The target is the DUF1643 domain-containing protein of Haloquadratum walsbyi.

Target sequence: MDGLLYPPDNLYCVYDTPGSDPTAPTDVTREAIISENDDYRYRLDRTWDPAAPTIAFVLLNPSRADAETDDRTTTRCMTYANGMGFGCVVIGNLFALRSTDPAAIKSHPAPVGPRNDQYLRDICHEASRIVAGWGVNGTINGRGREITAALDVDWHAITTTTDGHPAHPSRTPYDSTLQPFSYN

Starting minibinder: MSSSIQFKSKEGEVTPEDVEELLDKLEKEVSKFREAVKKGNITERDIGLALVRIKFVIRLFKLEVLLR

The predicted pose of the binder on its target:
């Protein structure tokens, strides 16, 4: 009953009431895959409408959200997805290292995580739409360019920065439309 | 109030214990689904959500056992 749903035709948020913000979904099933040592989060899933297609967000790195907790970023992804007609969100990251501080990515000897590329490949093959949202810090270790070269995926972004990086969902307006994304 | 599943991804070779852990998770999700059916009032949405949780465990099998 899942997996091969077609993406929604529209690529913009649909408001319940004209002029209002999109509504976050309720009654959400929550799942996560975290490394045994707790250092890495490879995948975070949120499902509220299993009959609707799945959107994936590939961001910079996880903060402290897990299976049972949502942070602001997770809530924004769900809200955006719900407004666009998706029923399932999967969050992956360029670096699986859990940290609230981007400087930790630069100093850590293995910020990507040993299983992250395999999980990203699975996420991107599963979802009907793939959104990049890692921002300028995706330049750390050349990772953003590395993953877009490694995965033959139709990337989208909500917006791009002036330097051409895919903006993080926390920094995008809800009325933005998804646009095809590639590095020059 | 939805249920949640958190899995600890391991490194190294797959062991029989790793497979048993995944089988235990699958049995738990099937049991939750069976209990929901017994209570009645099950909707198409409820069925879909139970299947999402079961599929998540099957995906874990693929990535943690077959593709490790």

Every structure and every change in binding described here is a computed prediction, not a measurement.

Problem: What is the expected affinity change when the binder takes lysine 10 to glutamate and leucine 51 to tyrosine?

Solution: A large decrease, with no reliable binding pose. Lys10, in a loop, rests against target Glu36, so glutamate may bring like charges together. Helical Leu51 has no steady target contact, but its substitution could also contribute.

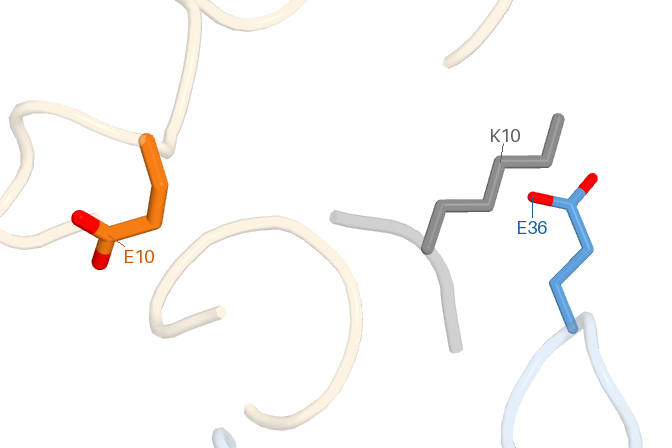
Lysine 10 to glutamate, overlaid on the earlier pose near Glu36, with the old side chain gray, the new one orange and target residues blue. These views use one predicted model apiece and draw its polar contacts as dashes; the text follows the consensus of the predictions, so the two can differ.

Problem: Is phenylalanine 56 to arginine better, worse or the same for modelled binding?

Solution: Far worse by prediction, and the binder cannot be confidently placed. From the second helix, Phe56 packs against target Glu31, Ile33 and Asp45. Two acids might seem to invite arginine, but the site apparently prefers a flat, nonpolar ring.

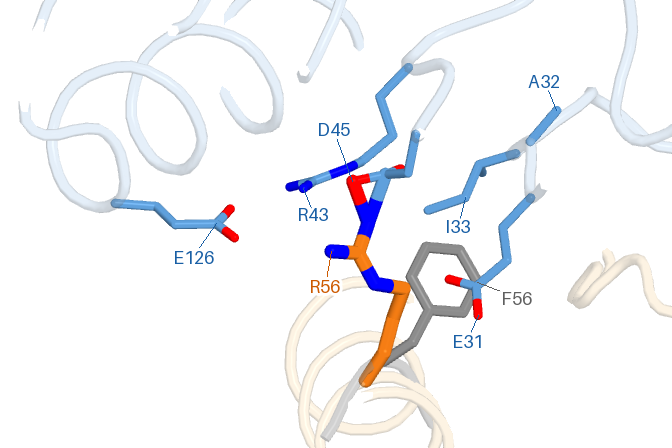
Phenylalanine 56 to arginine, with target Glu31, Ile33, Arg43 and Asp45.

Problem: Is a design with isoleucine 5 to threonine, leucine 60 to glutamate and glutamate 64 to tyrosine worth making for tighter predicted binding?

Solution: No, it is predicted to bind far worse, and its placement is uncertain. Ile5 belongs to the binder strand that pairs with the target's, and packs on target Glu31. On the helix, Leu60 covers target Ile33, while Glu64 bonds to target Arg115 and Tyr119. Lost nonpolar packing or a lost salt bridge could each be responsible.

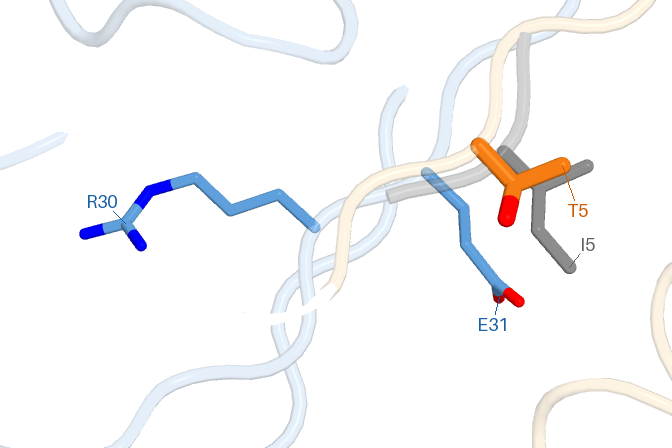
Isoleucine 5 to threonine, with target Arg30 and Glu31.

Problem: How would isoleucine 5 to histidine and leucine 67 to glutamine change engagement with the target?

Solution: They greatly weaken predicted engagement, leaving no dependable pose. Leu67, near the binder's end, only grazes target Arg115 and Gln118. Ile5 makes backbone hydrogen bonds with target Arg30 and Ala32, so losing this strand-favoring residue is the likelier cause, though it is not tested alone.

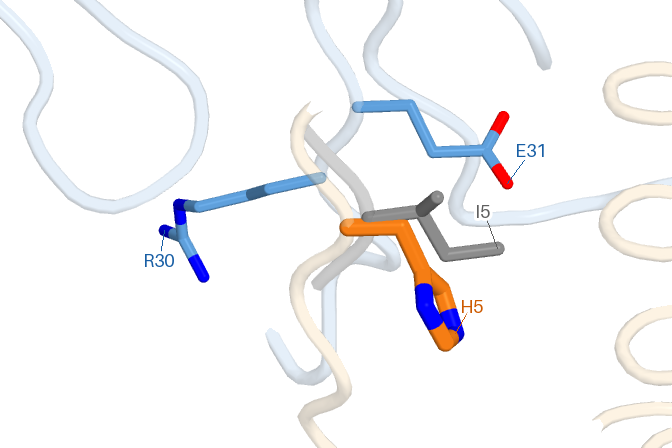
Isoleucine 5 to histidine, with target Arg30 and Glu31.

Problem: Could glutamate 64 to aspartate boost computed affinity?

Solution: Yes, a large gain is predicted, and this becomes the working design. The shorter acid keeps the salt bridge to target Arg115 but drops the hydrogen bond to Tyr119. Binder Gln6 and Leu49 gain packing on target Asp66 and Thr47 respectively, while Ser2 and Phe56 give up contacts. This mixed exchange does not clearly explain the gain.

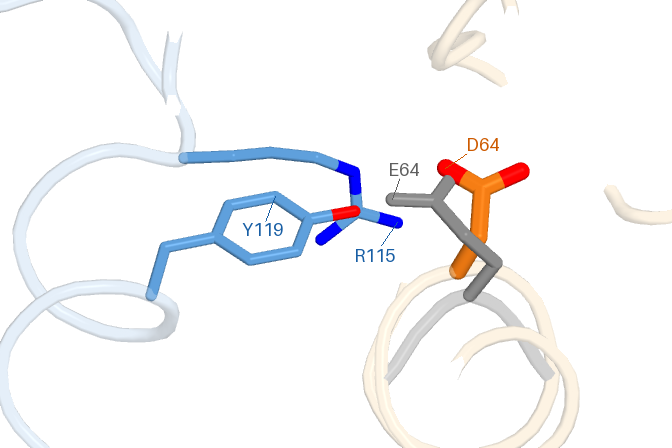
Glutamate 64 to aspartate, with target Arg115 and Tyr119.

Problem: What affinity change is expected from lysine 8 to histidine, serine 9 to proline and leucine 67 to valine?

Solution: A large decrease, without a trustworthy pose. Lys8 forms a salt bridge with target Asp38, which mostly neutral histidine would struggle to keep. Ser9 pairs its backbone with target Ile34 and Glu36, and proline lacks the amide hydrogen that such pairing uses. Either could outweigh the change at peripheral Leu67.

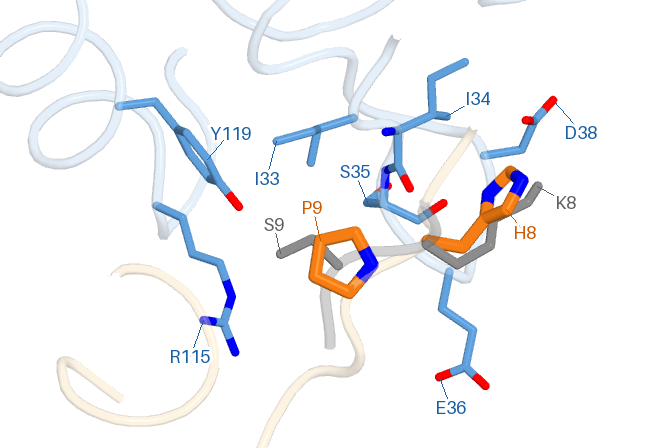
Serine 9 to proline and lysine 8 to histidine, with target Ile34, Glu36 and Asp38.

Problem: With phenylalanine 7 to valine and phenylalanine 56 to histidine, is predicted binding better, worse or the same as in the working design?

Solution: Far worse in the model, which settles on no convincing pose. Phe7 binds target Ala32 and Ile34 through its backbone, so its ring may support the binder's own fold. His56 offers target Ile33 a smaller, more polar ring. Their effects cannot be separated.

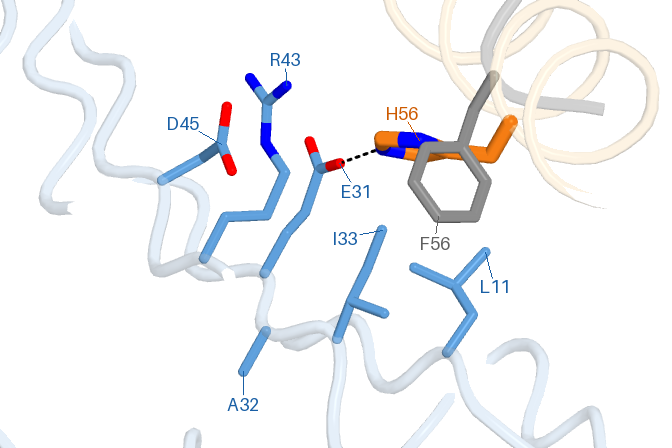
Phenylalanine 56 to histidine, with target Glu31, Ile33 and Asp45.

Problem: Are phenylalanine 56 to tyrosine, leucine 60 to histidine and arginine 68 to lysine worth combining for tighter modelled binding?

Solution: No, predicted binding falls sharply and the pose becomes unreliable. Phe56 and Leu60 both lie against target Ile33, and both replacements add polarity, which plausibly spoils this nonpolar patch. At the binder's tip, lysine keeps the positive charge that Arg68 holds near target Arg115.

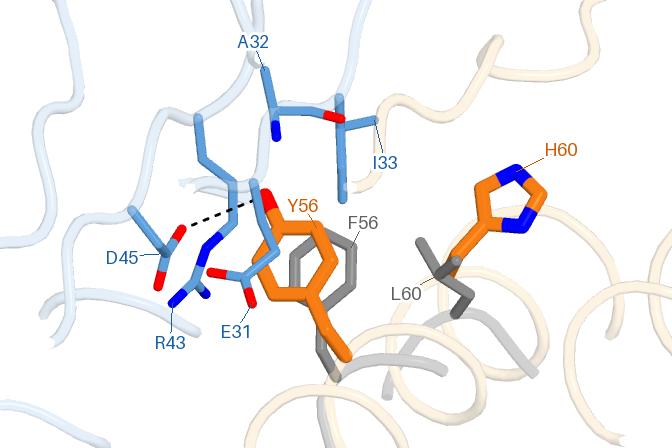
Phenylalanine 56 to tyrosine and leucine 60 to histidine, with target Glu31, Ile33 and Asp45.

Problem: How would phenylalanine 7 to methionine, lysine 8 to arginine and leucine 63 to tyrosine affect engagement?

Solution: They are predicted to weaken it greatly. Met7 retains the strand pairing, and Arg8 keeps the bridge to target Asp38 while reaching Ile34 and Ser35. On the helix, Tyr63 keeps leucine's packing on target Tyr119 and Asp122 and adds a hydrogen bond to the latter. However, binder Arg59 loses its salt bridge to that aspartate, and Glu11 leaves target Pro114. These losses may outweigh the new contacts.

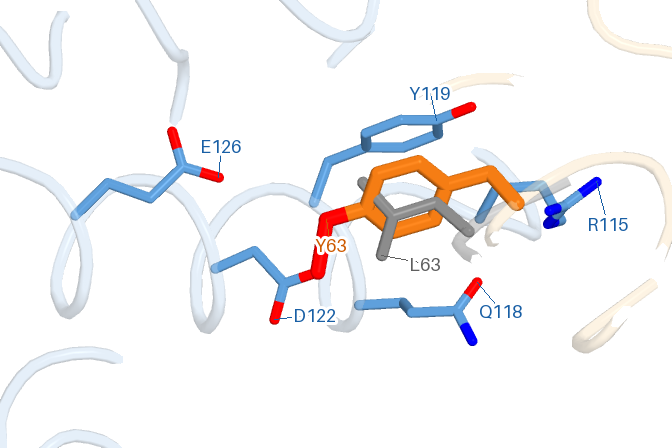
Leucine 63 to tyrosine, with target Arg115, Gln118, Tyr119 and Asp122.

Problem: Could glutamine 6 to glutamate, lysine 62 to tyrosine and leucine 63 to glutamine raise predicted affinity?

Solution: No, they are expected to reduce it. Glu6 brings a negative charge near target Asp66, and Tyr62 loses lysine's faint contact with target Asp122. Gln63 hydrogen-bonds to Asp122 but stops packing on target Tyr119. Binder Arg59 again loses its bridge to Asp122, hinting that a polar residue 63 competes for it.

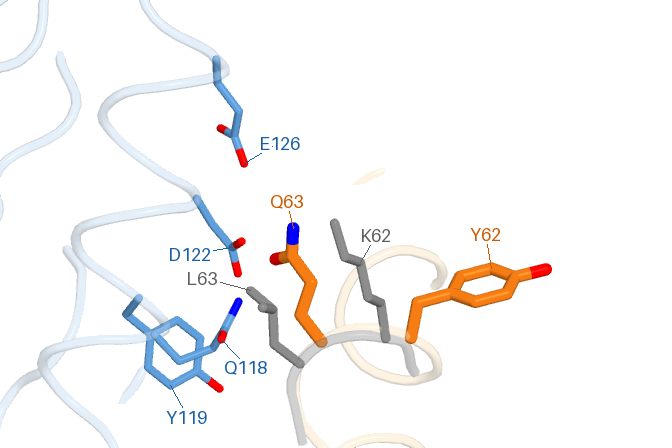
Leucine 63 to glutamine and lysine 62 to tyrosine, with target Tyr119 and Asp122.

Problem: What is the expected affinity change for arginine 45 to tyrosine?

Solution: A large decrease, and no pose stands out as credible. From the second helix, Arg45 hydrogen-bonds to the backbone of target Asp27 and Trp48. Tyrosine presumably cannot replace a flexible, charged side chain with several hydrogen-bond donors.

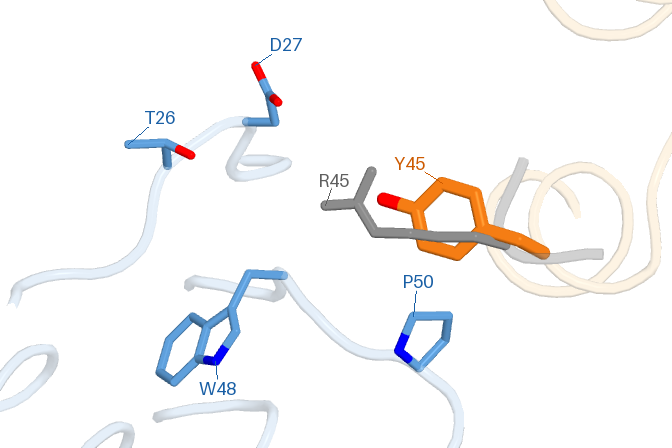
Arginine 45 to tyrosine, overlaid on the earlier pose, with target Asp27 and Trp48.

Problem: Do serine 3 to aspartate and aspartate 64 to glutamate make computed binding better, worse or the same?

Solution: Better by prediction, so this becomes the working design. Asp3, just before the strand, keeps serine's backbone bond with target Arg30. Glu64 retains the bridge to target Arg115 and recovers the bond to Tyr119. With position 64 restored, only Asp3 differs from the start, which points to a benefit from it that the contacts do not explain.

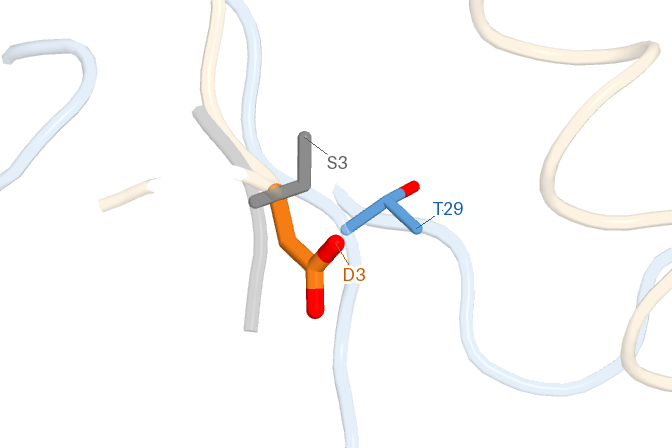
Serine 3 to aspartate, with target Thr29.

Problem: Is a design with serine 9 to valine, phenylalanine 56 to valine and leucine 63 to valine worth making for tighter predicted binding?

Solution: No, it is expected to bind far worse. Val9 keeps the strand pairing and adds packing on target Ile33, while Val56 loses contact with that residue. Val63 still packs on the target helix but loses leucine's backbone bond to Arg115. Binder Leu49 and Val52 also leave target Thr47, suggesting a less well-seated helix.

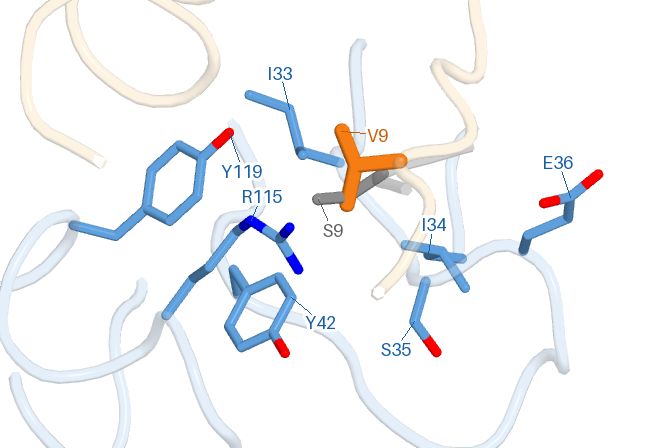
Serine 9 to valine, with target Ile33, Ile34, Glu36 and Tyr42.

Problem: How would methionine 1 to asparagine, leucine 49 to phenylalanine and leucine 63 to methionine change engagement?

Solution: They strengthen predicted engagement, and all three enter the working design. Phe49 extends leucine's packing on target Thr47 and Pro50 to Thr29 and Trp48. Met63 keeps leucine's contacts and adds target Gln118, while Asn1 merely brushes target Glu68. Broader packing plausibly outweighs lost contacts at binder Asp3, Arg45 and Arg68, though no substitution earns credit alone.

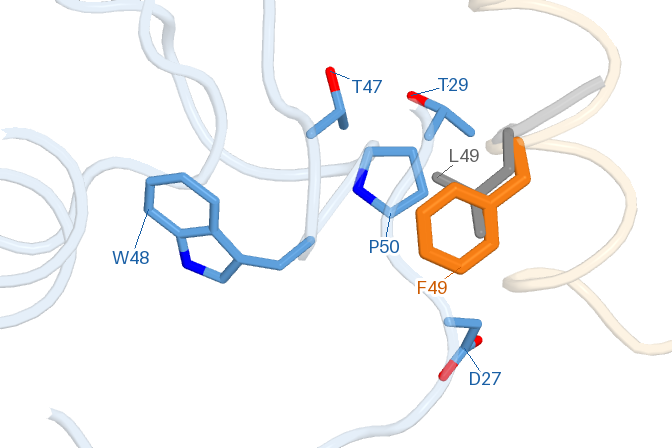
Leucine 49 to phenylalanine, with target Thr29, Thr47, Trp48 and Pro50.

Problem: Could lysine 8 to alanine and phenylalanine 49 to valine boost modelled affinity?

Solution: No, a large drop is predicted. Ala8 gives up both the packing on target Glu36 and the bridge to Asp38. Val49 only skims target Thr29 and Pro50, where the ring lay broadly. Both side chains seem too short to reach their partners.

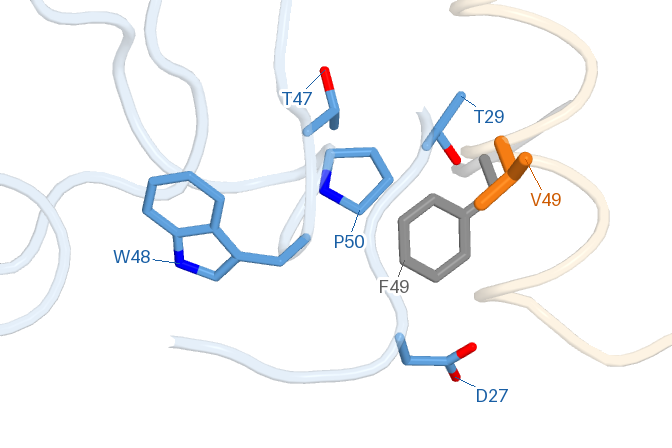
Phenylalanine 49 to valine, with target Thr29, Thr47, Trp48 and Pro50.

Problem: What affinity change is expected from serine 9 to asparagine?

Solution: A large decrease. Ser9 pairs with target Ile34 and Glu36 and packs on Tyr42, whereas Asn9 holds no steady contact. The binder shifts, and its Ser4 and Ile5 lose contacts with target Arg30. Asparagine may fit poorly at this end of the strand, disturbing the pairing further along.

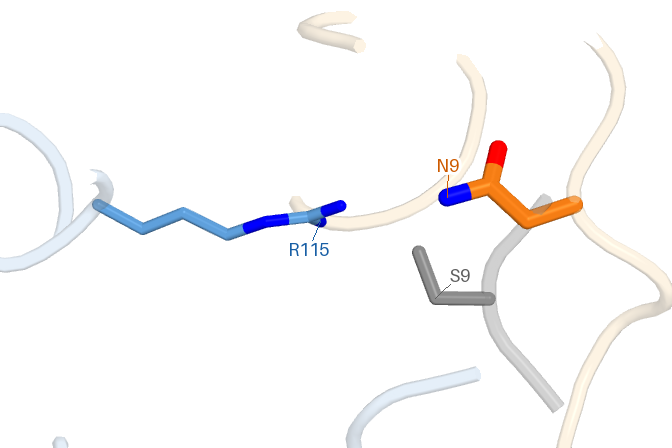
Serine 9 to asparagine, with the old binder overlaid on the new pose near target Arg115.

The best design overall carries Asn1, Asp3, Phe49 and Met63. It has a confidently modelled interface and is predicted to bind far better than the start.

Final sequence: NSDSIQFKSKEGEVTPEDVEELLDKLEKEVSKFREAVKKGNITERDIGFALVRIKFVIRLFKMEVLLR

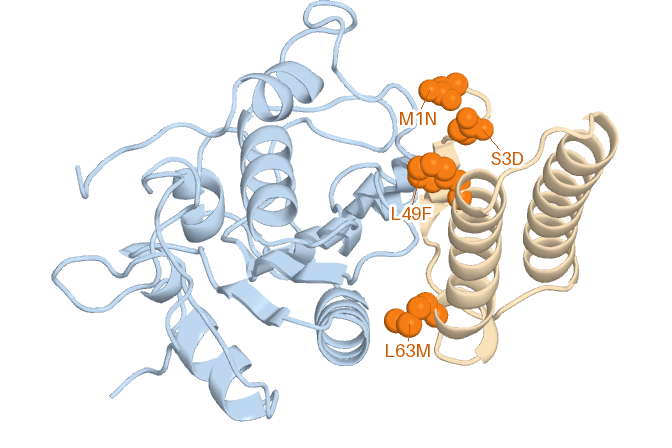
The final complex, with the target pale blue, the binder pale orange and side chains that differ from the start as orange spheres.

The predictions favor a binder strand paired with target residues 30 to 36, keeping Ile5 and Phe7, neutral Gln6 near target Asp66, Lys8 for target Asp38 and a small serine at position 9. Aspartate is favored just before the strand, at position 3.

On the binder helix, they favor Arg45 against target Asp27 and Trp48, a broad ring at 49 over target Thr47 and Pro50, and nonpolar Phe56 and Leu60 over target Ile33. Further along, they favor Arg59 bridging to target Asp122 and Glu126, methionine or leucine at 63 against target Tyr119, and an acid at 64 facing target Arg115.

The clearest things to avoid are asparagine at 9, tyrosine at 45 and arginine at 56, each predicted to be costly alone. Combined substitutions also caution against proline in the strand, new acids beside target acids, polar groups over target Ile33, and shorter side chains at 8, 49 and 56.